# Designing a minibinder against lipid A 1-phosphatase

A phenylalanine closes the chain of lipid A 1-phosphatase from Bacteroidota, offering both an aromatic ring and an exposed stretch of backbone. This enzyme is the target of a 74-residue minibinder. Every structure and binding outcome here comes from computational prediction, not experiment.

Target: MWTYVKKNSILILLLKFSLSIYAQDSLSLQKTAQQDSLIIRDDTLDYKKLIVPVSLISAGAIGFTIPEIKKFDYDVRREVNDHTLNNSKLDNYTLFVPAALVYGLNIAGVRGKHNLKDRTIILATSQAILLAIVIPSKSLIGRERPDQSNYMSFPSGHAAIAFSTAQFMFREYRDSNYWISLSGYPFAIFTSVYRIINNKHWVTDVLSGAGIGIFSTEIAYWLYPKIKTLFKSKNEKTLSMISPYFQKSYQQKSLGLNYQLFF

Starting binder: DPPMPRLTIDIKITDNGIFILTLALENVDDQDQLDKAKDIFREIAKDLGGPYTLTVGDDSVHLTATVDLFPDDQ

The binder's first strand pairs with the target's last, running from Phe263 back to Lys253. Its first helix lies against target Trp222, Lys226 and Leu230. Each step edits the current lead, initially this design, and is compared with it.

## Step 1: L23N and I44V

Should we expect L23N with I44V to boost binding? No, expect a large decline, with no reliable pose predicted. Binder Ile44, on the helix, rests against target Trp222, Leu223 and Lys226, and valine has less reach. Leu23, on the second strand, has no lasting target contact, but a polar asparagine there may unsettle the fold. Either edit could be responsible, and neither is kept.

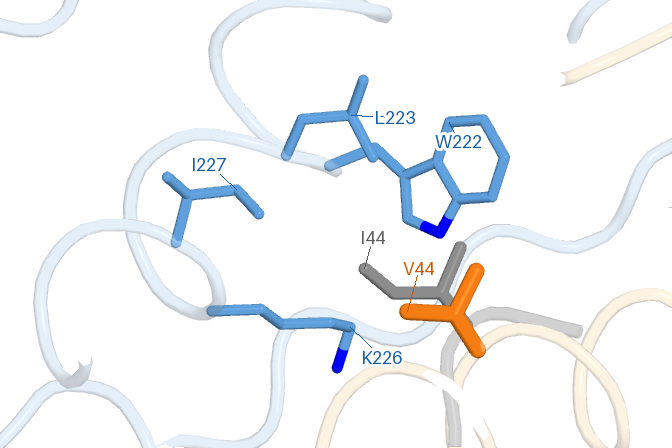
I44V is overlaid on the earlier pose near target Trp222, Leu223 and Lys226, with the old side chain gray, the new one orange and target residues blue. Here and below, any dashes link polar atoms that lie close in one sampled model; the text counts only contacts that most of the models share.

## Step 2: T14V and L21V

Are T14V and L21V harmful or helpful together? Very harmful, by prediction, so both are dropped. On the binder's first strand, Val14 touches target Gln252 just as threonine does. On the second, Val21 loses leucine's contact with target Trp222. Shortening that hydrophobic side chain is a plausible cause, though the edits are not separated.

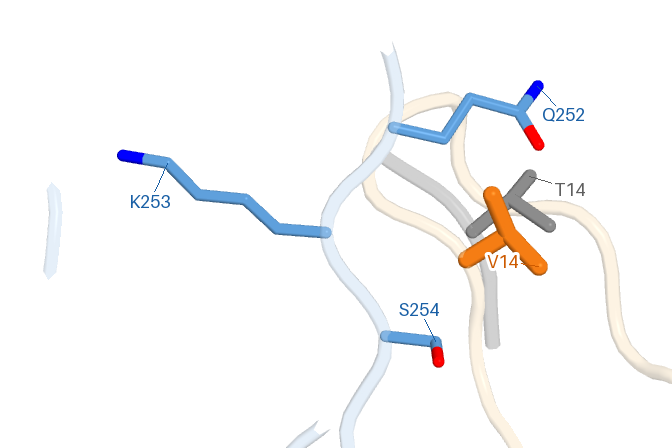
T14V is shown with target Gln252, Lys253 and Ser254.

## Step 3: Q33N

Is Q33N a gain-of-affinity edit? No, it sharply reduces predicted affinity and is discarded. Binder Gln33 reaches from the helix to hydrogen-bond with the backbone of target Leu230 and lie against Phe263. Asparagine keeps the amide but holds neither contact, suggesting that it is one carbon too short.

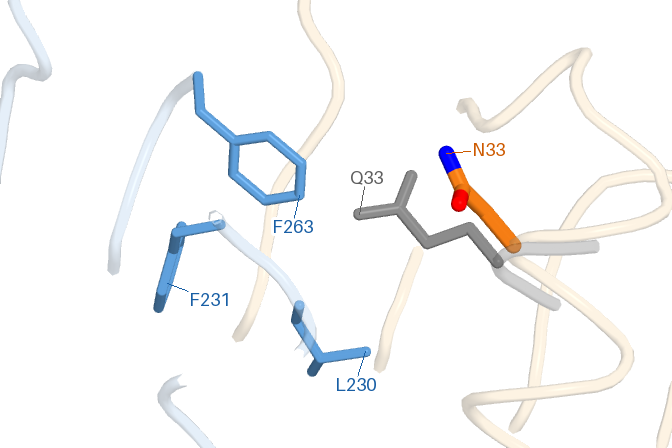
Q33N is shown with target Leu230, Phe231 and Phe263.

## Step 4: K36Y

Should we expect K36Y to strengthen binding? No, expect a decline, which leaves the current lead in place. Binder Lys36, on the helix, hydrogen-bonds to the backbone of target Thr229. Tyrosine also bonds to Thr229 and leans on it and Leu230, but binder Gln33 loses touch with target Phe263. The ring may gain its contacts at a neighbor's expense.

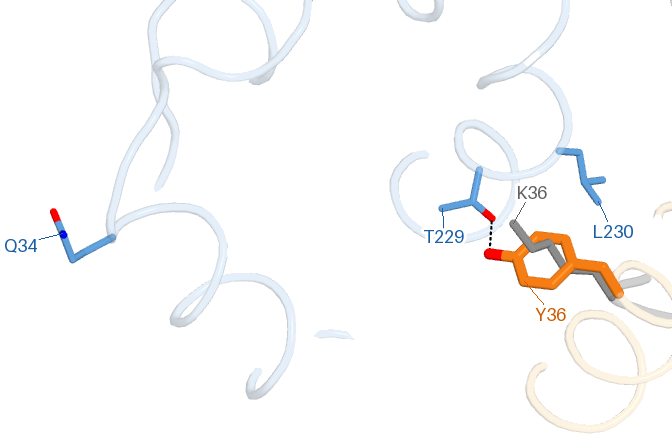
K36Y is shown with target Thr229 and Leu230.

## Step 5: K36R and F70Y

Do K36R and F70Y harm or help? The model finds the pair very harmful, and it is set aside. Binder Arg36 only grazes target Thr229 and Leu230, without lysine's hydrogen bond. In the binder's tail loop, Tyr70 loses phenylalanine's hold on target Ile51 and Val54, a greasy patch that may disfavor a hydroxyl. Both seemingly conservative edits lose contacts, so the blame cannot be assigned.

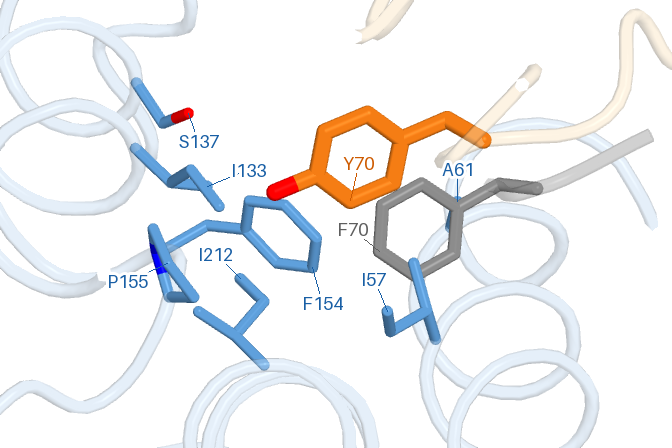
F70Y is shown, with the old binder overlaid on the new pose, near target Ile57, Ile133 and Phe154.

## Step 6: D15Q and D47M

Do D15Q and D47M bring a gain in affinity? No, predicted affinity falls, and neither is retained. Binder Gln15, in the loop after the first strand, preserves aspartate's bonds to target Lys253 and adds one to the Gln251 backbone. Binder Asp47, just past the helix, hydrogen-bonds to target Trp222 and forms a salt bridge with Lys226. Methionine gives up both and meets target Ala132 as the pose shifts. The lost carboxylate may matter most, but this pair cannot establish that.

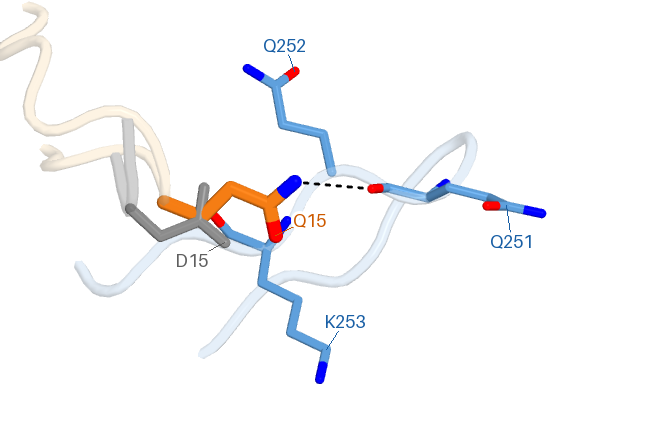
D15Q is shown, with the old binder overlaid on the new pose, beside target Gln251, Gln252 and Lys253.

## Step 7: I13F

Should we expect a boost in binding from I13F? No, a decline is predicted, so isoleucine stays. Binder residue 13, on the first strand, keeps its backbone bond to target Leu255, but the ring does not reproduce isoleucine's packing against Val54. Shape probably matters here as well as hydrophobicity.

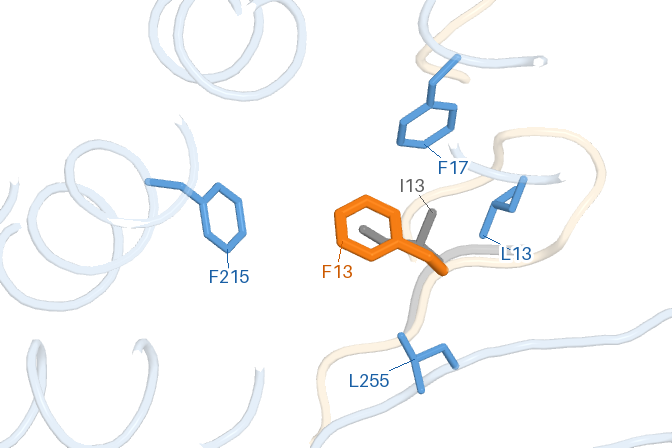
I13F is shown, with the old binder overlaid on the new pose, near target Phe17, Phe215 and Leu255.

## Step 8: Q33S and D47E

Is combining Q33S with D47E harmful or helpful? Severely harmful in the model, which settles on no trustworthy pose, so the current lead stands. Serine at binder position 33 is probably too short to reach target Leu230, as asparagine seems to be. Glutamate keeps the charge of binder Asp47 but may overshoot target Trp222 and Lys226. Their separate effects are unknown.

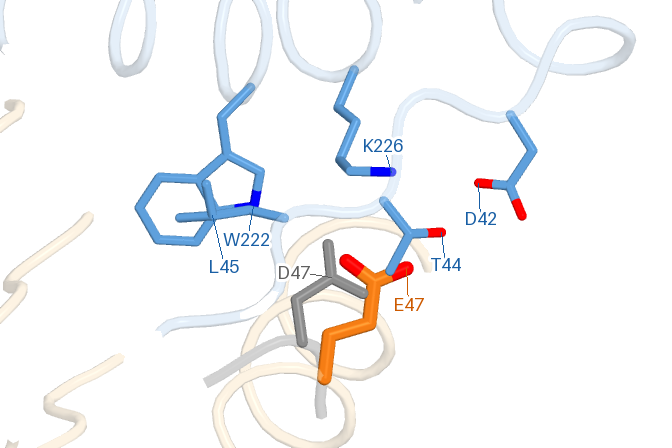
D47E is overlaid on the earlier pose near target Leu45, Trp222 and Lys226.

## Step 9: D47A

Is D47A a gain-of-affinity edit? No, it lowers predicted affinity and is rejected. Without its carboxylate, binder residue 47 leaves target Trp222 and Lys226 and merely brushes Ala132 and Pro136. The pose shifts, as it does in the methionine variant, which suggests that aspartate helps hold the starting arrangement.

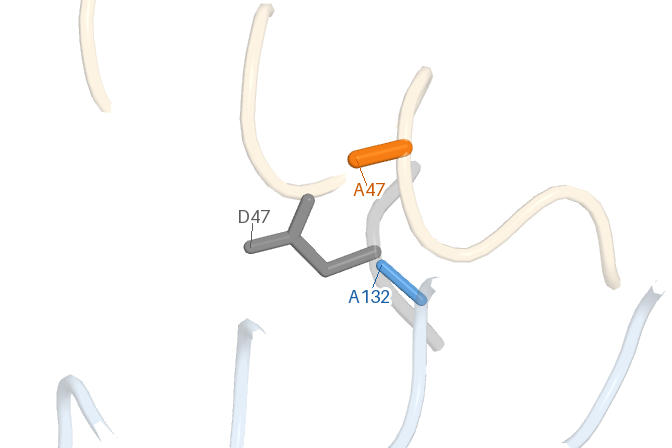
D47A is shown, with the old binder overlaid on the new pose, near target Ala132.

## Step 10: L21I and L25R

Should we expect L21I with L25R to improve binding? No, expect a steep decline and no dependable pose, so both leucines remain. On the binder's second strand, Leu21 meets target Trp222 and Leu25 meets Phe263. Isoleucine changes the branching at the first site, while arginine puts charge into a hydrophobic contact at the second. Either could spoil the fit.

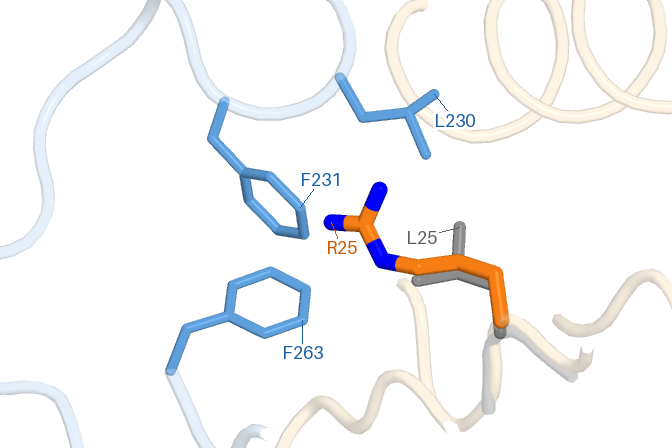
L25R is overlaid on the earlier pose near target Leu230, Phe231 and Phe263.

## Step 11: V67S

Is V67S harmful or helpful? Very harmful, the prediction says, and valine is retained. Binder Val67, on the fourth strand, sits against target Tyr47. Serine loses that contact, the pose moves, and binder Ile11, Ile13 and Phe19 lose hydrophobic partners. A small polar residue probably supports both the strand and its packing less well.

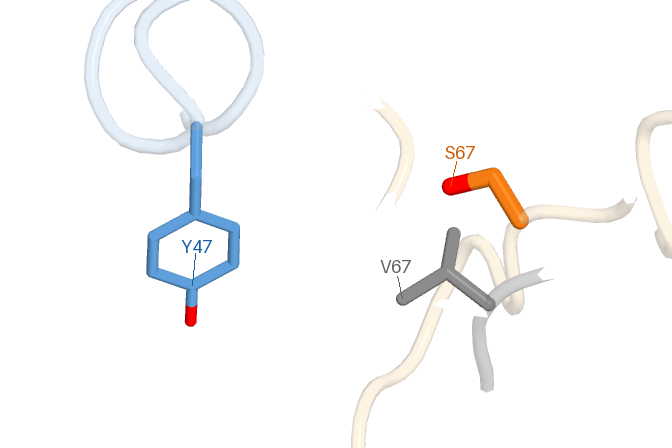
V67S is shown with target Tyr47.

## Step 12: R6W

Does R6W bring a gain in affinity? No, predicted affinity drops steeply, no convincing pose emerges, and the edit is dropped. Binder Arg6 lies against target Phe262 at the start of the first strand. A rigid indole might fit less easily than a flexible arginine, but the contacts do not reveal the cause.

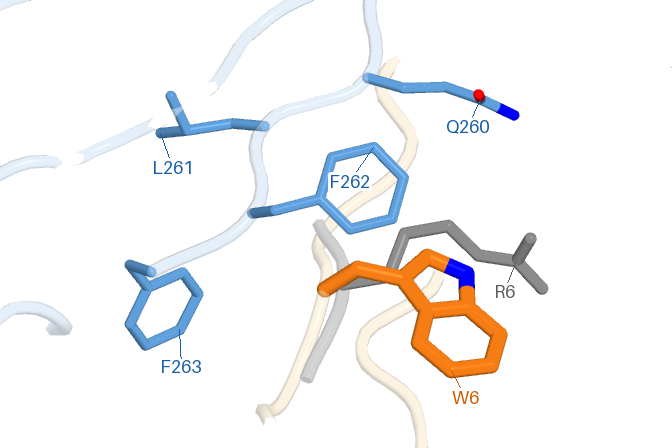
R6W is shown with target Gln260, Leu261, Phe262 and Phe263.

## Step 13: E43D

Should we expect E43D to boost binding? No, expect essentially no change, so the current lead keeps glutamate. On the binder's helix, Asp43 preserves the salt bridge to target Lys226 while losing glutamate's packing against it. The exact length of this acid appears unimportant.

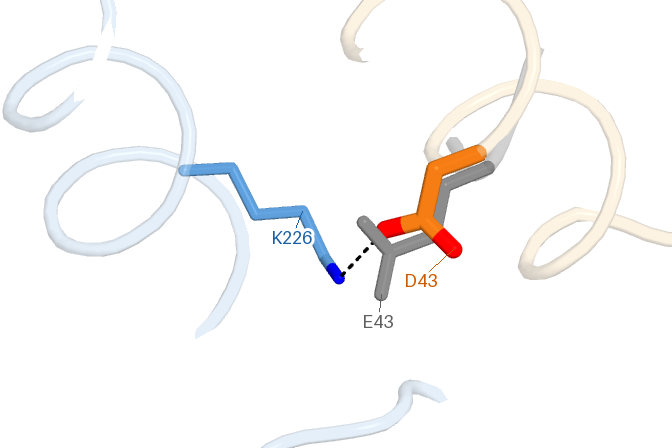
E43D is shown with target Lys226.

## Step 14: Q33W and F70N

Are Q33W and F70N harmful or helpful as a pair? Very harmful in the model, with no credible pose, and neither goes forward. Tryptophan replaces the slim amide that binder Gln33 extends to target Leu230. Asparagine removes the ring that binder Phe70 sets against target Ile51 and Val54. Either loss could explain the result.

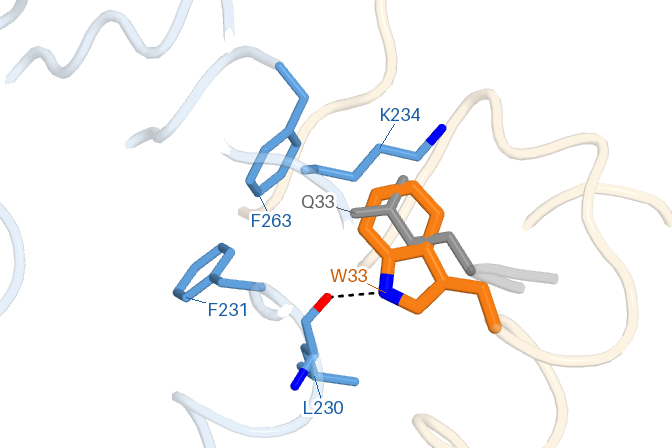
Q33W is shown with target Leu230, Phe231, Lys234 and Phe263.

## Step 15: K12T and L48A

Do K12T and L48A make a gain-of-affinity pair? No, predicted affinity falls sharply and the pose is uncertain, so both are discarded. Binder Lys12, on the first strand, contacts target Tyr245 and Ser254 and hydrogen-bonds to Gln247. Binder Leu48, in the loop after the helix, touches target Trp222. Both replacements are shorter, but without a pose the cause stays open.

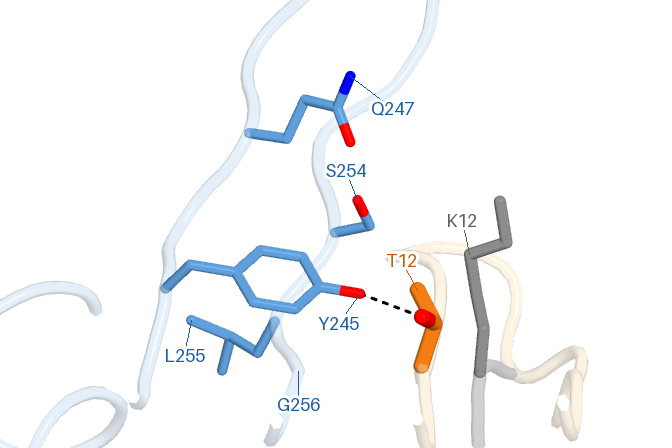
K12T is shown with target Tyr245, Gln247 and Ser254.

## Step 16: K12V and L48K

Should we expect K12V with L48K to boost binding? Yes, a boost is predicted, and this design becomes the current lead. Binder Val12 keeps only the contact with target Tyr245, and Lys48 has no lasting partner. The pose shifts, bringing binder Leu7 against target Ile121 and Leu261, and binder Ile9 against target Thr120.

Valine suits a strand, and lysine may discourage the old packing on target Trp222, but neither edit can take sole credit. Step 15 replaces the same residues with the opposite result, so the identity of the replacements seems to matter.

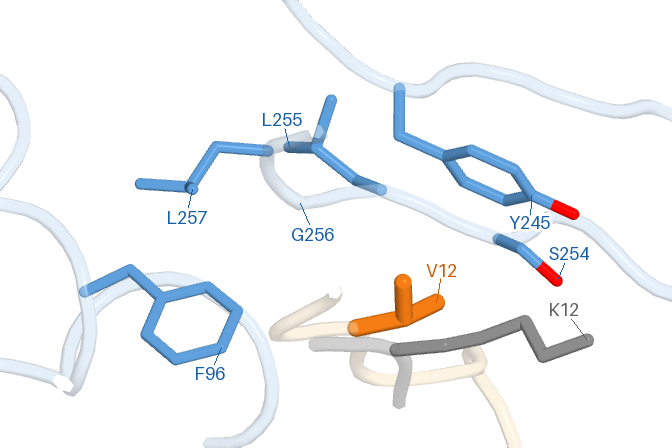
K12V is shown, with the old binder overlaid on the new pose, near target Tyr245, Ser254 and Leu255.

## Step 17: F70D

Is F70D harmful or helpful? Helpful, by prediction, and it joins K12V and L48K in the current lead. In the shifted pose, binder Phe70 lies against target Asn92, His158 and Arg195, a polar, basic pocket. Aspartate forms salt bridges with target Arg145 and Arg195, and the backbone of binder Leu69 gains a hydrogen bond to Arg145.

Complementary charge likely explains the gain. The earlier tyrosine and asparagine variants are uncharged, come with other edits, and start from a pose in which this position faces a hydrophobic patch.

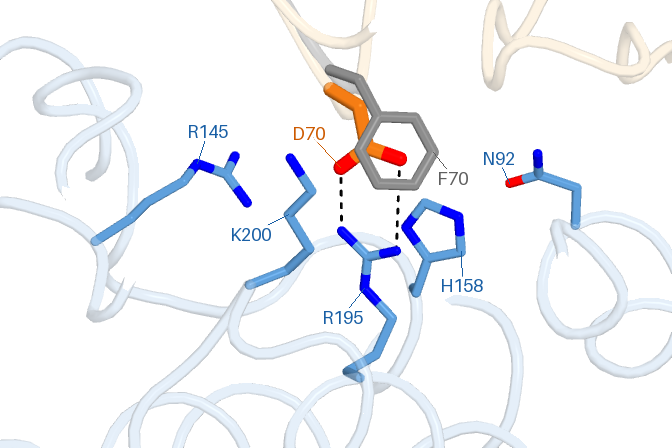
F70D is shown with target Asn92, Arg145, His158 and Arg195.

## Step 18: D30S

Is D30S a gain-of-affinity edit? No, predicted affinity is about the same, and aspartate stays. Binder Asp30, in the loop before the helix, touches target Lys234, while serine has no lasting contact. That touch appears dispensable, perhaps because binder Asp29 supplies the salt bridge to this lysine.

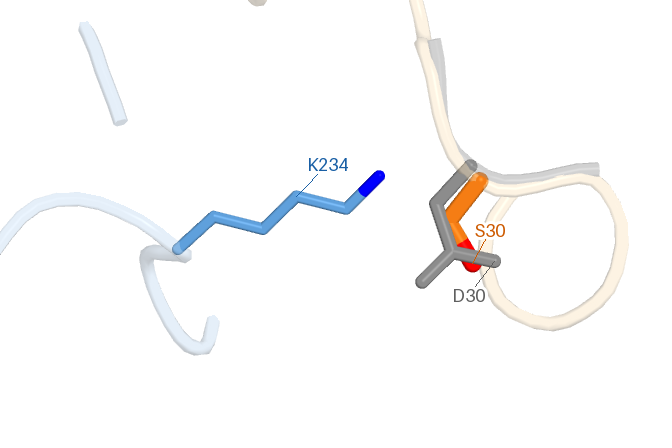
D30S is shown with target Lys234.

## What this target wants

The best design carries K12V, L48K and F70D. It is predicted to bind far better than the start, with a confidently modelled interface.

Final binder: DPPMPRLTIDIVITDNGIFILTLALENVDDQDQLDKAKDIFREIAKDKGGPYTLTVGDDSVHLTATVDLDPDDQ

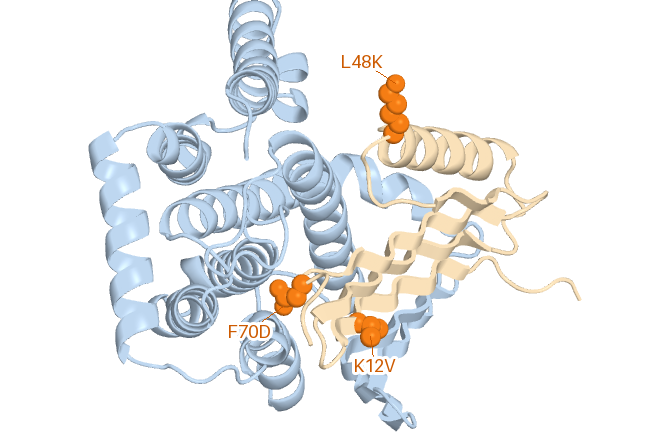
The final complex shows the target in pale blue and the binder in pale orange, with side chains that differ from the start as orange spheres.

The predictions favor a binder that pairs its backbone with the target's last strand and presents hydrophobic side chains to the neighboring helices. Binder Leu7, Ile9, Ile11 and Ile13 cover target Ile121, Ala124 and Phe96, while binder Phe19, Leu21 and Val67 reach target Leu131 and Ile135. Valine at binder position 12 and lysine at 48 are favored as a pair.

They also favor precisely placed polar groups: glutamine at binder position 33 to reach the target's Leu230 backbone, and aspartate at 70 between target Arg145 and Arg195.

The edits they disfavor, all tested from the starting pose, include shortening binder Gln33, placing a ring at 6, 13 or 36, stripping the acid from 47, and putting serine at 67. Because the pose can move, the side chain they favor at any position depends on the target surface it currently faces.